# Shaping a nanobody against a clostridial signaling protein

A phenylalanine on a short helix stands out at this site, and the starting nanobody gathers several side chains around its ring. Beside it lies a patch of strands and loops, met by the nanobody's CDR3. The target is a putative signaling protein from unclassified Clostridia, possibly just one domain of it. All structures and binding effects here are computed, and none has been measured.

Target sequence: MGLLSNLERGLENYIEGIFKNRAKASKKKRSPKKESDFQIPKLVVIAGPHRGETFFLKEGETFIGRIEGAPQEHYIILKDNSVSRRHAKVQFSGGKVSIHDLGSTNGVYINGHRIKSKILEPKDIISLGRTVLIFEVE

Starting nanobody: EVQLVESGGGLVQAGGSLRLSCAASGSISSDNVQRWYRQAPGKQRELVASITSSGSTRYVDSVKGRFTISRDNAENTLYLQMNSLKPEDTAVYYCWDVDYNSGSKAYWGQGTQVTVSS

A model of the two together, with the target as the first chain:
Amino acid sequence: MGLLSNLERGLENYIEGIFKNRAKASKKKRSPKKESDFQIPKLVVIAGPHRGETFFLKEGETFIGRIEGAPQEHYIILKDNSVSRRHAKVQFSGGKVSIHDLGSTNGVYINGHRIKSKILEPKDIISLGRTVLIFEVE
Amino acid sequence: EVQLVESGGGLVQAGGSLRLSCAASGSISSDNVQRWYRQAPGKQRELVASITSSGSTRYVDSVKGRFTISRDNAENTLYLQMNSLKPEDTAVYYCWDVDYNSGSKAYWGQGTQVTVSS
């Protein structure tokens, strides 16, 4: 509880700063570019042990957690003790990307709100333990 | 670990053609997306073309009908055939590969210069 409280407080302050910066950036009016037809959904890590890394999502399922998946599974490994072994699943189908909590200890948070599942929107901020990611489409 | 090396760049007259190659070291995943990007001096890197492991291709509007992306799985090589070149195509061209079987991370080549003179 104490360790989680400190982690949550630090993440909350960091997330608040991102929301303020995100709100500032979103005031810029930009039409979708025609290059958007090339976009591959991705998760960009902005906090935690993997900060700076980018993970590209494939059509189908991608598992996210501290350990490898089965050989036929597509998975993202986060070497972060606050991330469960099998923490979340991302499903990319029909142009939609959703994230699902797989019974993780610390939960899945989207824009500061704990969820069981949610369809992701570009710029959504995802917290898995102390790892924070932004969902983007490239 | 994959290393990507581009080749085939050079100086060419407007209206001419070049074929870029991107050779990958190590095993190429059967499950990847490959792209060509370009960056002109003082500009941001921009996407040019994309191809999936299933052979599906896409192009930005400015190169459609002129450029063709292709791959040779037996030789682990990505190609960009560039025809009807224009001075605005002058840039460093980079290959890019995301390997979904190896952590879903992207790899960049070091780039090859293409210069199109008027």

Residues are numbered sequentially along each chain, with no antibody scheme. Every substitution is in the binder, and each variant is built on the running best and compared with it.

## 1. Y59->N

The binder's Y59, in CDR2, only grazes the target's helical F38. Is Y59->N a gain-of-affinity substitution?

Yes, predicted affinity improves, and N59 is carried forward. The pose shifts, but asparagine also just grazes F38, so the contacts leave the gain unexplained.

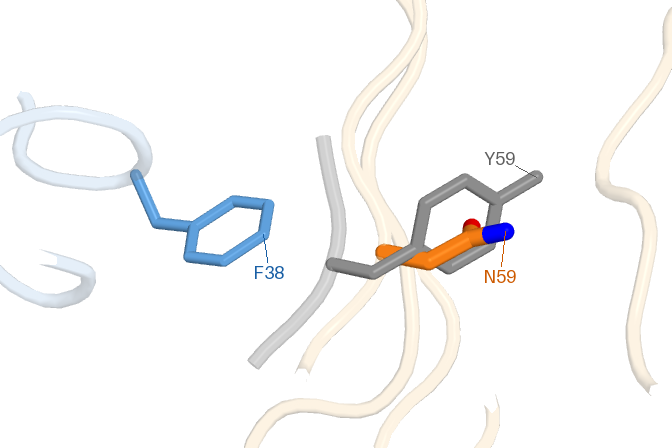
Y59->N near the target's F38, with the old side chain gray, the new one orange and target residues blue. Only one of the repeated predictions is pictured each time, with dashes for its possible hydrogen bonds; the description keeps to bonds found in a majority of the models.

## 2. S104->E

In CDR3, S104 hydrogen-bonds to the backbone of the target's F56 through both its own backbone and its hydroxyl. Would you call S104->E better, worse or a tie?

Far worse, by prediction, with no reliable pose. A long, charged glutamate probably cannot replace a small hydroxyl so close to a strand.

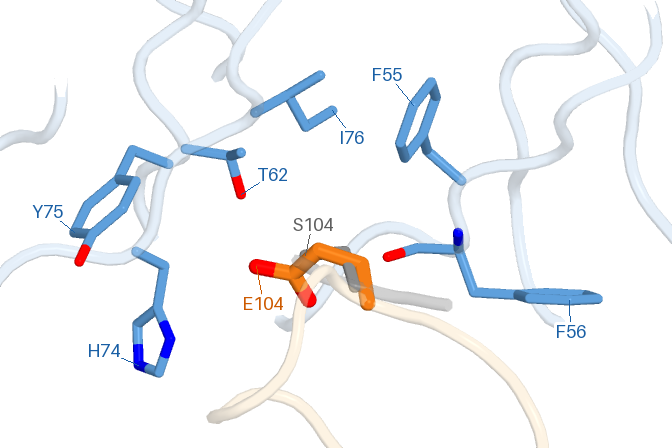
S104->E with the target's F55, F56, H74, Y75 and I76.

## 3. R35->Y

R35 in CDR1 hydrogen-bonds to the target's F38 backbone, rests against I40 and forms a salt bridge with E138. Is the R35->Y variant a stronger binder than the running best, or a weaker one?

A much weaker one is predicted, and no convincing complex emerges. Tyrosine lacks arginine's charge and flexible reach, which likely matter for linking these partners.

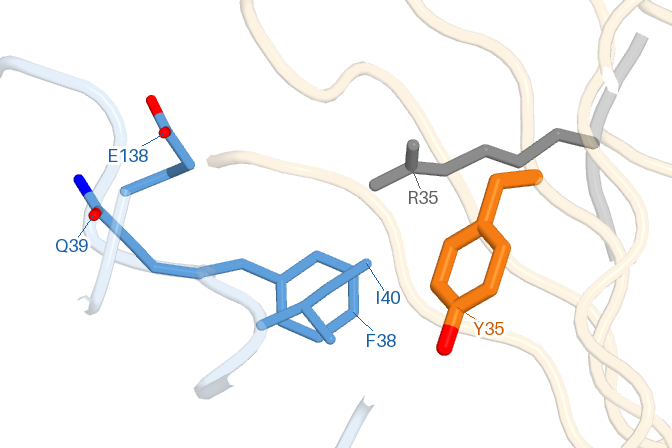
R35->Y with the target's F38, Q39, I40 and E138.

## 4. Y100->V

Y100 in CDR3 lies against the target's F56, L57 and K58 and hydrogen-bonds to the L57 backbone. Would Y100->V outcompete the running best?

No, it is expected to lose badly, and its placement is uncertain. Valine is presumably too short to cover that surface, and it has no hydroxyl.

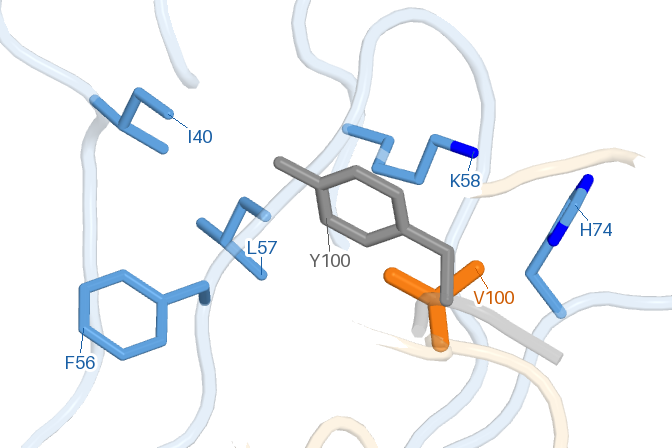
Y100->V with the target's F56, L57, K58 and H74.

## 5. S104->V

Return to S104 and its hydrogen bonds with the target's F56 backbone. Does S104->V gain affinity?

No, predicted affinity falls sharply, again without a dependable pose. Valine is uncharged and fairly small, so its failure alongside glutamate's suggests a need for serine's hydroxyl, its compactness, or both.

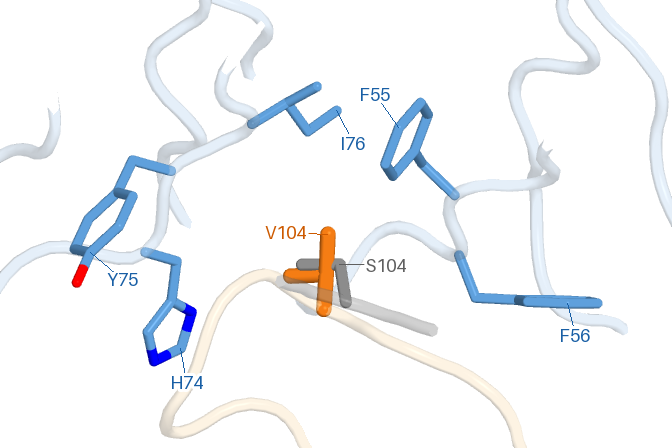
S104->V with the target's F55, F56, H74, Y75 and I76.

## 6. N59->Y and A106->S

N59 brushes the target's F38, while A106 in CDR3 sits against F56. Is N59->Y with A106->S better, worse or a tie?

Worse, in the prediction. The pose shifts, though Y59 still brushes F38 and S106 still meets F56. Undoing the earlier gain at 59 could account for the loss, so we cannot blame the serine.

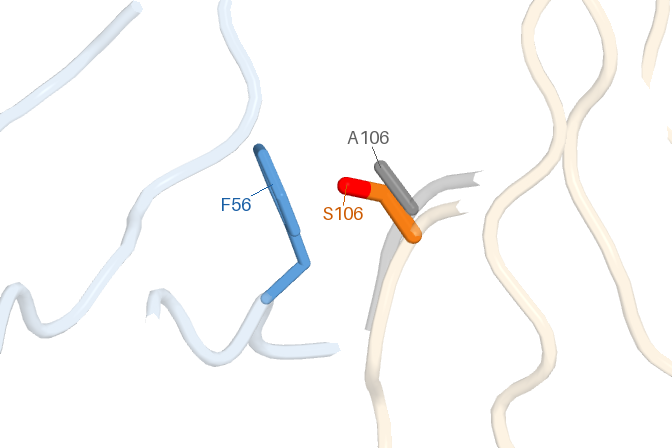
A106->S beside the target's F56.

## 7. V33->Q and S102->F

V33 in CDR1 leans on the target's I40, and S102 in CDR3 has no lasting contact. Do V33->Q and S102->F together make a stronger binder or a weaker one?

A stronger one, as modelled, and both are carried forward. In a shifted pose, Q33 keeps I40, adds packing against F38 and hydrogen-bonds to the backbone of D37 and F38. F102 only skims the target's Y75. The binder's N32 gains a hydrogen bond to K58 and its Y100 reaches H74, while its D31 stops packing against K58.

Glutamine's long, amide-tipped side chain seems well suited to exposed backbone at a helix end, but the substitutions arrive together and neither can claim the credit.

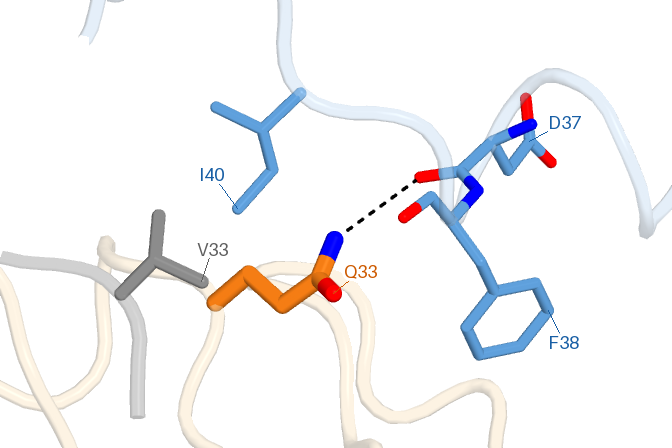
V33->Q with the target's D37, F38 and I40.

## 8. Y100->F

Y100 now touches the target's F56, L57, K58 and H74. Would Y100->F outcompete the running best?

No, it would plausibly lose, going by the prediction. The ring keeps F56, L57 and K58 but no longer reaches H74. The milder loss than with valine suggests that the ring does much of the work and the hydroxyl completes the fit.

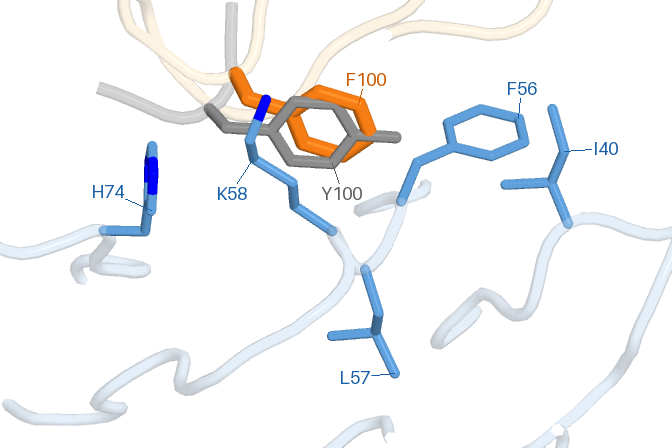
Y100->F with the target's F56, L57, K58 and H74.

## 9. F102->T

The binder's F102 makes only glancing contact with the target's Y75. Is F102->T a gain-of-affinity substitution?

Yes, computed affinity improves, and T102 joins the running best. Threonine touches Y75 just as lightly, so its contacts offer no explanation. Perhaps a small polar residue suits this loop position better than a largely unused ring.

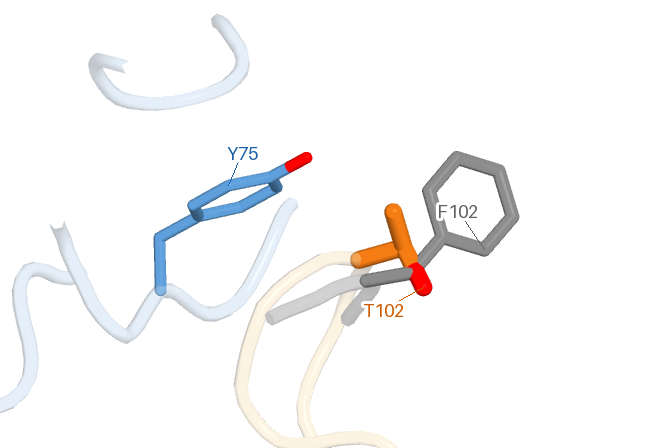
F102->T beside the target's Y75.

## 10. G103->F

G103 in CDR3 lightly touches the target's F55, Y75 and I76. How would you tag G103->F: better, worse or tie?

The prediction is far worse. F103 grazes only F55. The binder's Y100 loses its H74 contact and its backbone hydrogen bond with Y75, and N32 lets go of K58. Glycine probably allows a close approach or a backbone turn that a bulky residue prevents.

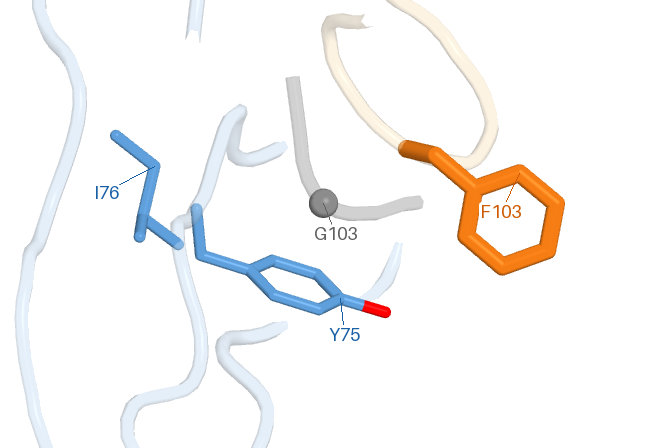
G103->F with the target's Y75 and I76.

## 11. S56->L

The binder's S56, in CDR2, sits at the fringe of the target's F38. Is S56->L stronger than the running best, or weaker?

Neither; it is predicted to bind about equally, and serine stays. Leucine does settle against D37 and F38, but added contact at this edge apparently buys little.

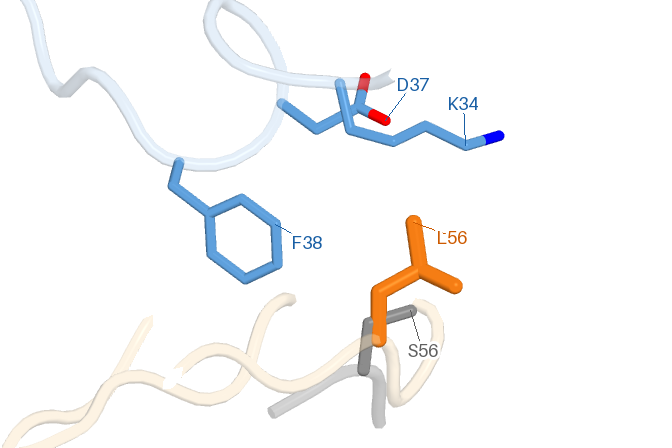
S56->L with the target's K34, D37 and F38.

## 12. R58->Y and T102->I

The binder's R58, in CDR2, rests on the target's F38, and T102 skims Y75. Would R58->Y with T102->I outcompete the running best?

No, the pair is expected to lose heavily. Y58 meets E35 and F38, while I102 has no stable contact. The binder's S56 and S104 gain packing on F38 and F55, respectively, but Y100 and N101 lose their hydrogen bonds to Y75, and N101 also loses the E73 backbone. Those polar losses may outweigh the new packing, though we cannot say which substitution causes them.

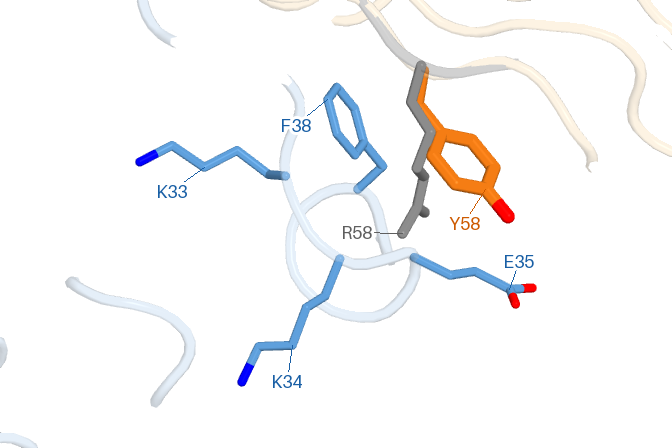
R58->Y with the target's K34, E35 and F38, the old binder laid onto the new pose.

## 13. Y100->D and G103->R

Y100 spans the target's F56, L57, K58 and H74 and pairs with Y75 through its backbone. G103 grazes F55, Y75 and I76. Do Y100->D and G103->R raise affinity?

No, modelled affinity drops steeply. The pose shifts, and D100 trades tyrosine's contacts for a salt bridge with K58, while R103 merely brushes F55 and Y75. The binder's T102 and S104 pick up packing, but N101 loses its bonds to E73 and Y75, and the S104 hydroxyl loses Y75. Both positions have already resisted change, so either substitution could be responsible.

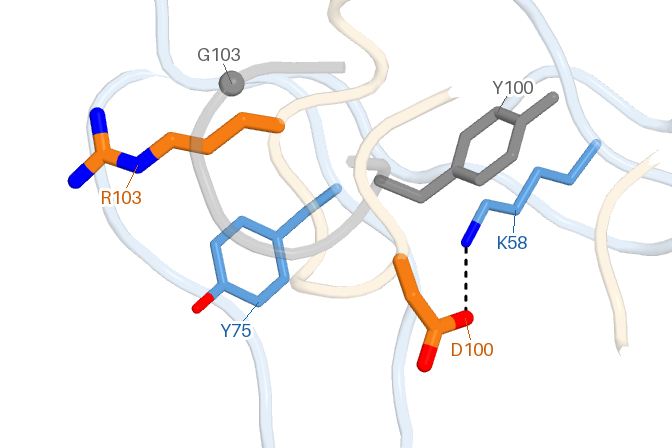
Y100->D and G103->R with the target's K58 and Y75, the old binder laid onto the new pose.

## 14. A106->W

The methyl group of A106 sits against the target's F56. Is A106->W better, worse or a tie?

Much worse, as computed. Tryptophan still meets F56, and S104 gains a hydrogen bond to that residue's backbone. However, Y100 loses H74 and Y75, and N32 loses K58. The large ring probably nudges CDR3 out of its seat.

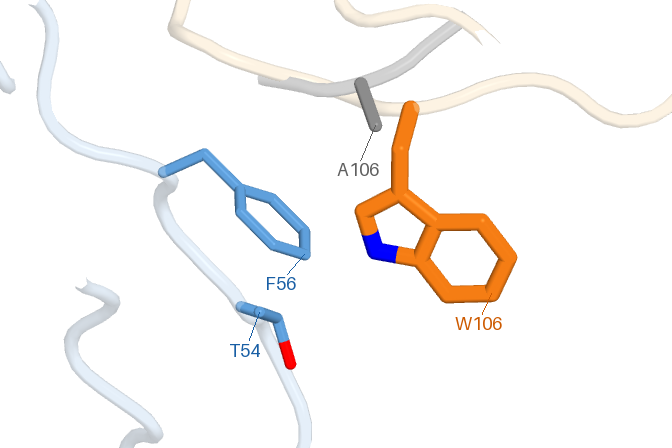
A106->W with the target's T54 and F56.

## 15. S104->E

In the present running best, S104 pairs its backbone with the target's F56 and Y75, and its hydroxyl also bonds to the Y75 backbone. In this setting, is S104->E stronger or weaker?

Far weaker, by prediction. E104 keeps the F56 backbone bond and lies against F55, but its bonds to Y75 vanish. Y100 gains a backbone bond to H74 yet loses its packing there and its bond to Y75, and N32 loses K58. Again, the space appears to suit only a small polar side chain.

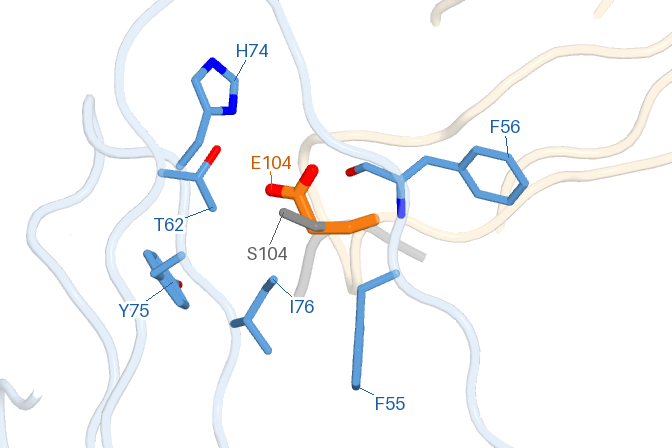
S104->E in the later design, with the target's F55, F56, H74, Y75 and I76.

## 16. S29->R

S29 in CDR1 hardly touches the target's K58. Would S29->R outcompete the running best?

Plausibly not; the prediction has them evenly matched, and serine stays. R29 brings a like charge near K58, and the binder's K105 stops packing against E53. Flexible, exposed side chains may simply avoid much of the repulsion.

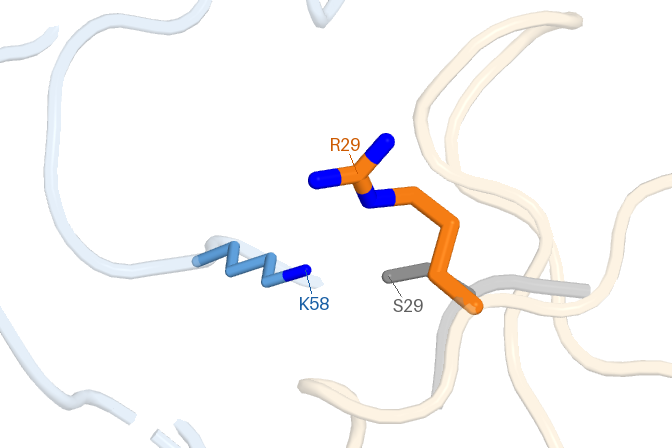
S29->R near the target's K58, the old binder laid onto the new pose.

## What this target wants

The best design overall is variant 9, carrying V33->Q, Y59->N and S102->T relative to the start. It is predicted to bind far better than the starting nanobody, with a confidently modelled interface.

Final nanobody: EVQLVESGGGLVQAGGSLRLSCAASGSISSDNQQRWYRQAPGKQRELVASITSSGSTRNVDSVKGRFTISRDNAENTLYLQMNSLKPEDTAVYYCWDVDYNTGSKAYWGQGTQVTVSS

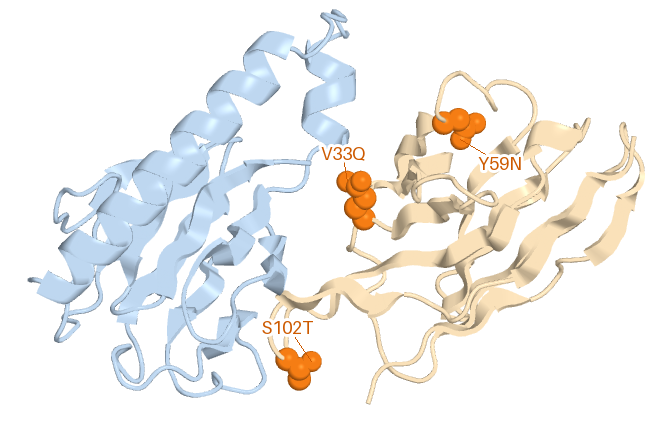
The final complex, with the target pale blue, the binder pale orange and side chains that differ from the start as orange spheres.

Around the target's F38 and I40, the predictions favor long side chains that both pack and hydrogen-bond to backbone. The binder's R35 does this while pairing with E138, and Q33 does it too, although its benefit is never isolated. The binder's S50, T52 and R58 also surround F38, and asparagine is preferred to tyrosine at 59 for unclear reasons.

At the target's F56, the predictions favor a hydrophobic cover from the binder's W96, V98, Y100 and a small A106, with a full tyrosine at 100. They also favor a compact CDR3 tip of T102, G103 and S104, which appears to let the loop hydrogen-bond to the target's F56, E73 and Y75. At the edges, the binder's D31 and N32 engage K58, and K105 pairs with E53.

The predictions argue against bulk at binder positions 103 and 106, against replacing R35, Y100 or S104, and against extra packing or a salt bridge that comes at the cost of CDR3's backbone hydrogen bonds.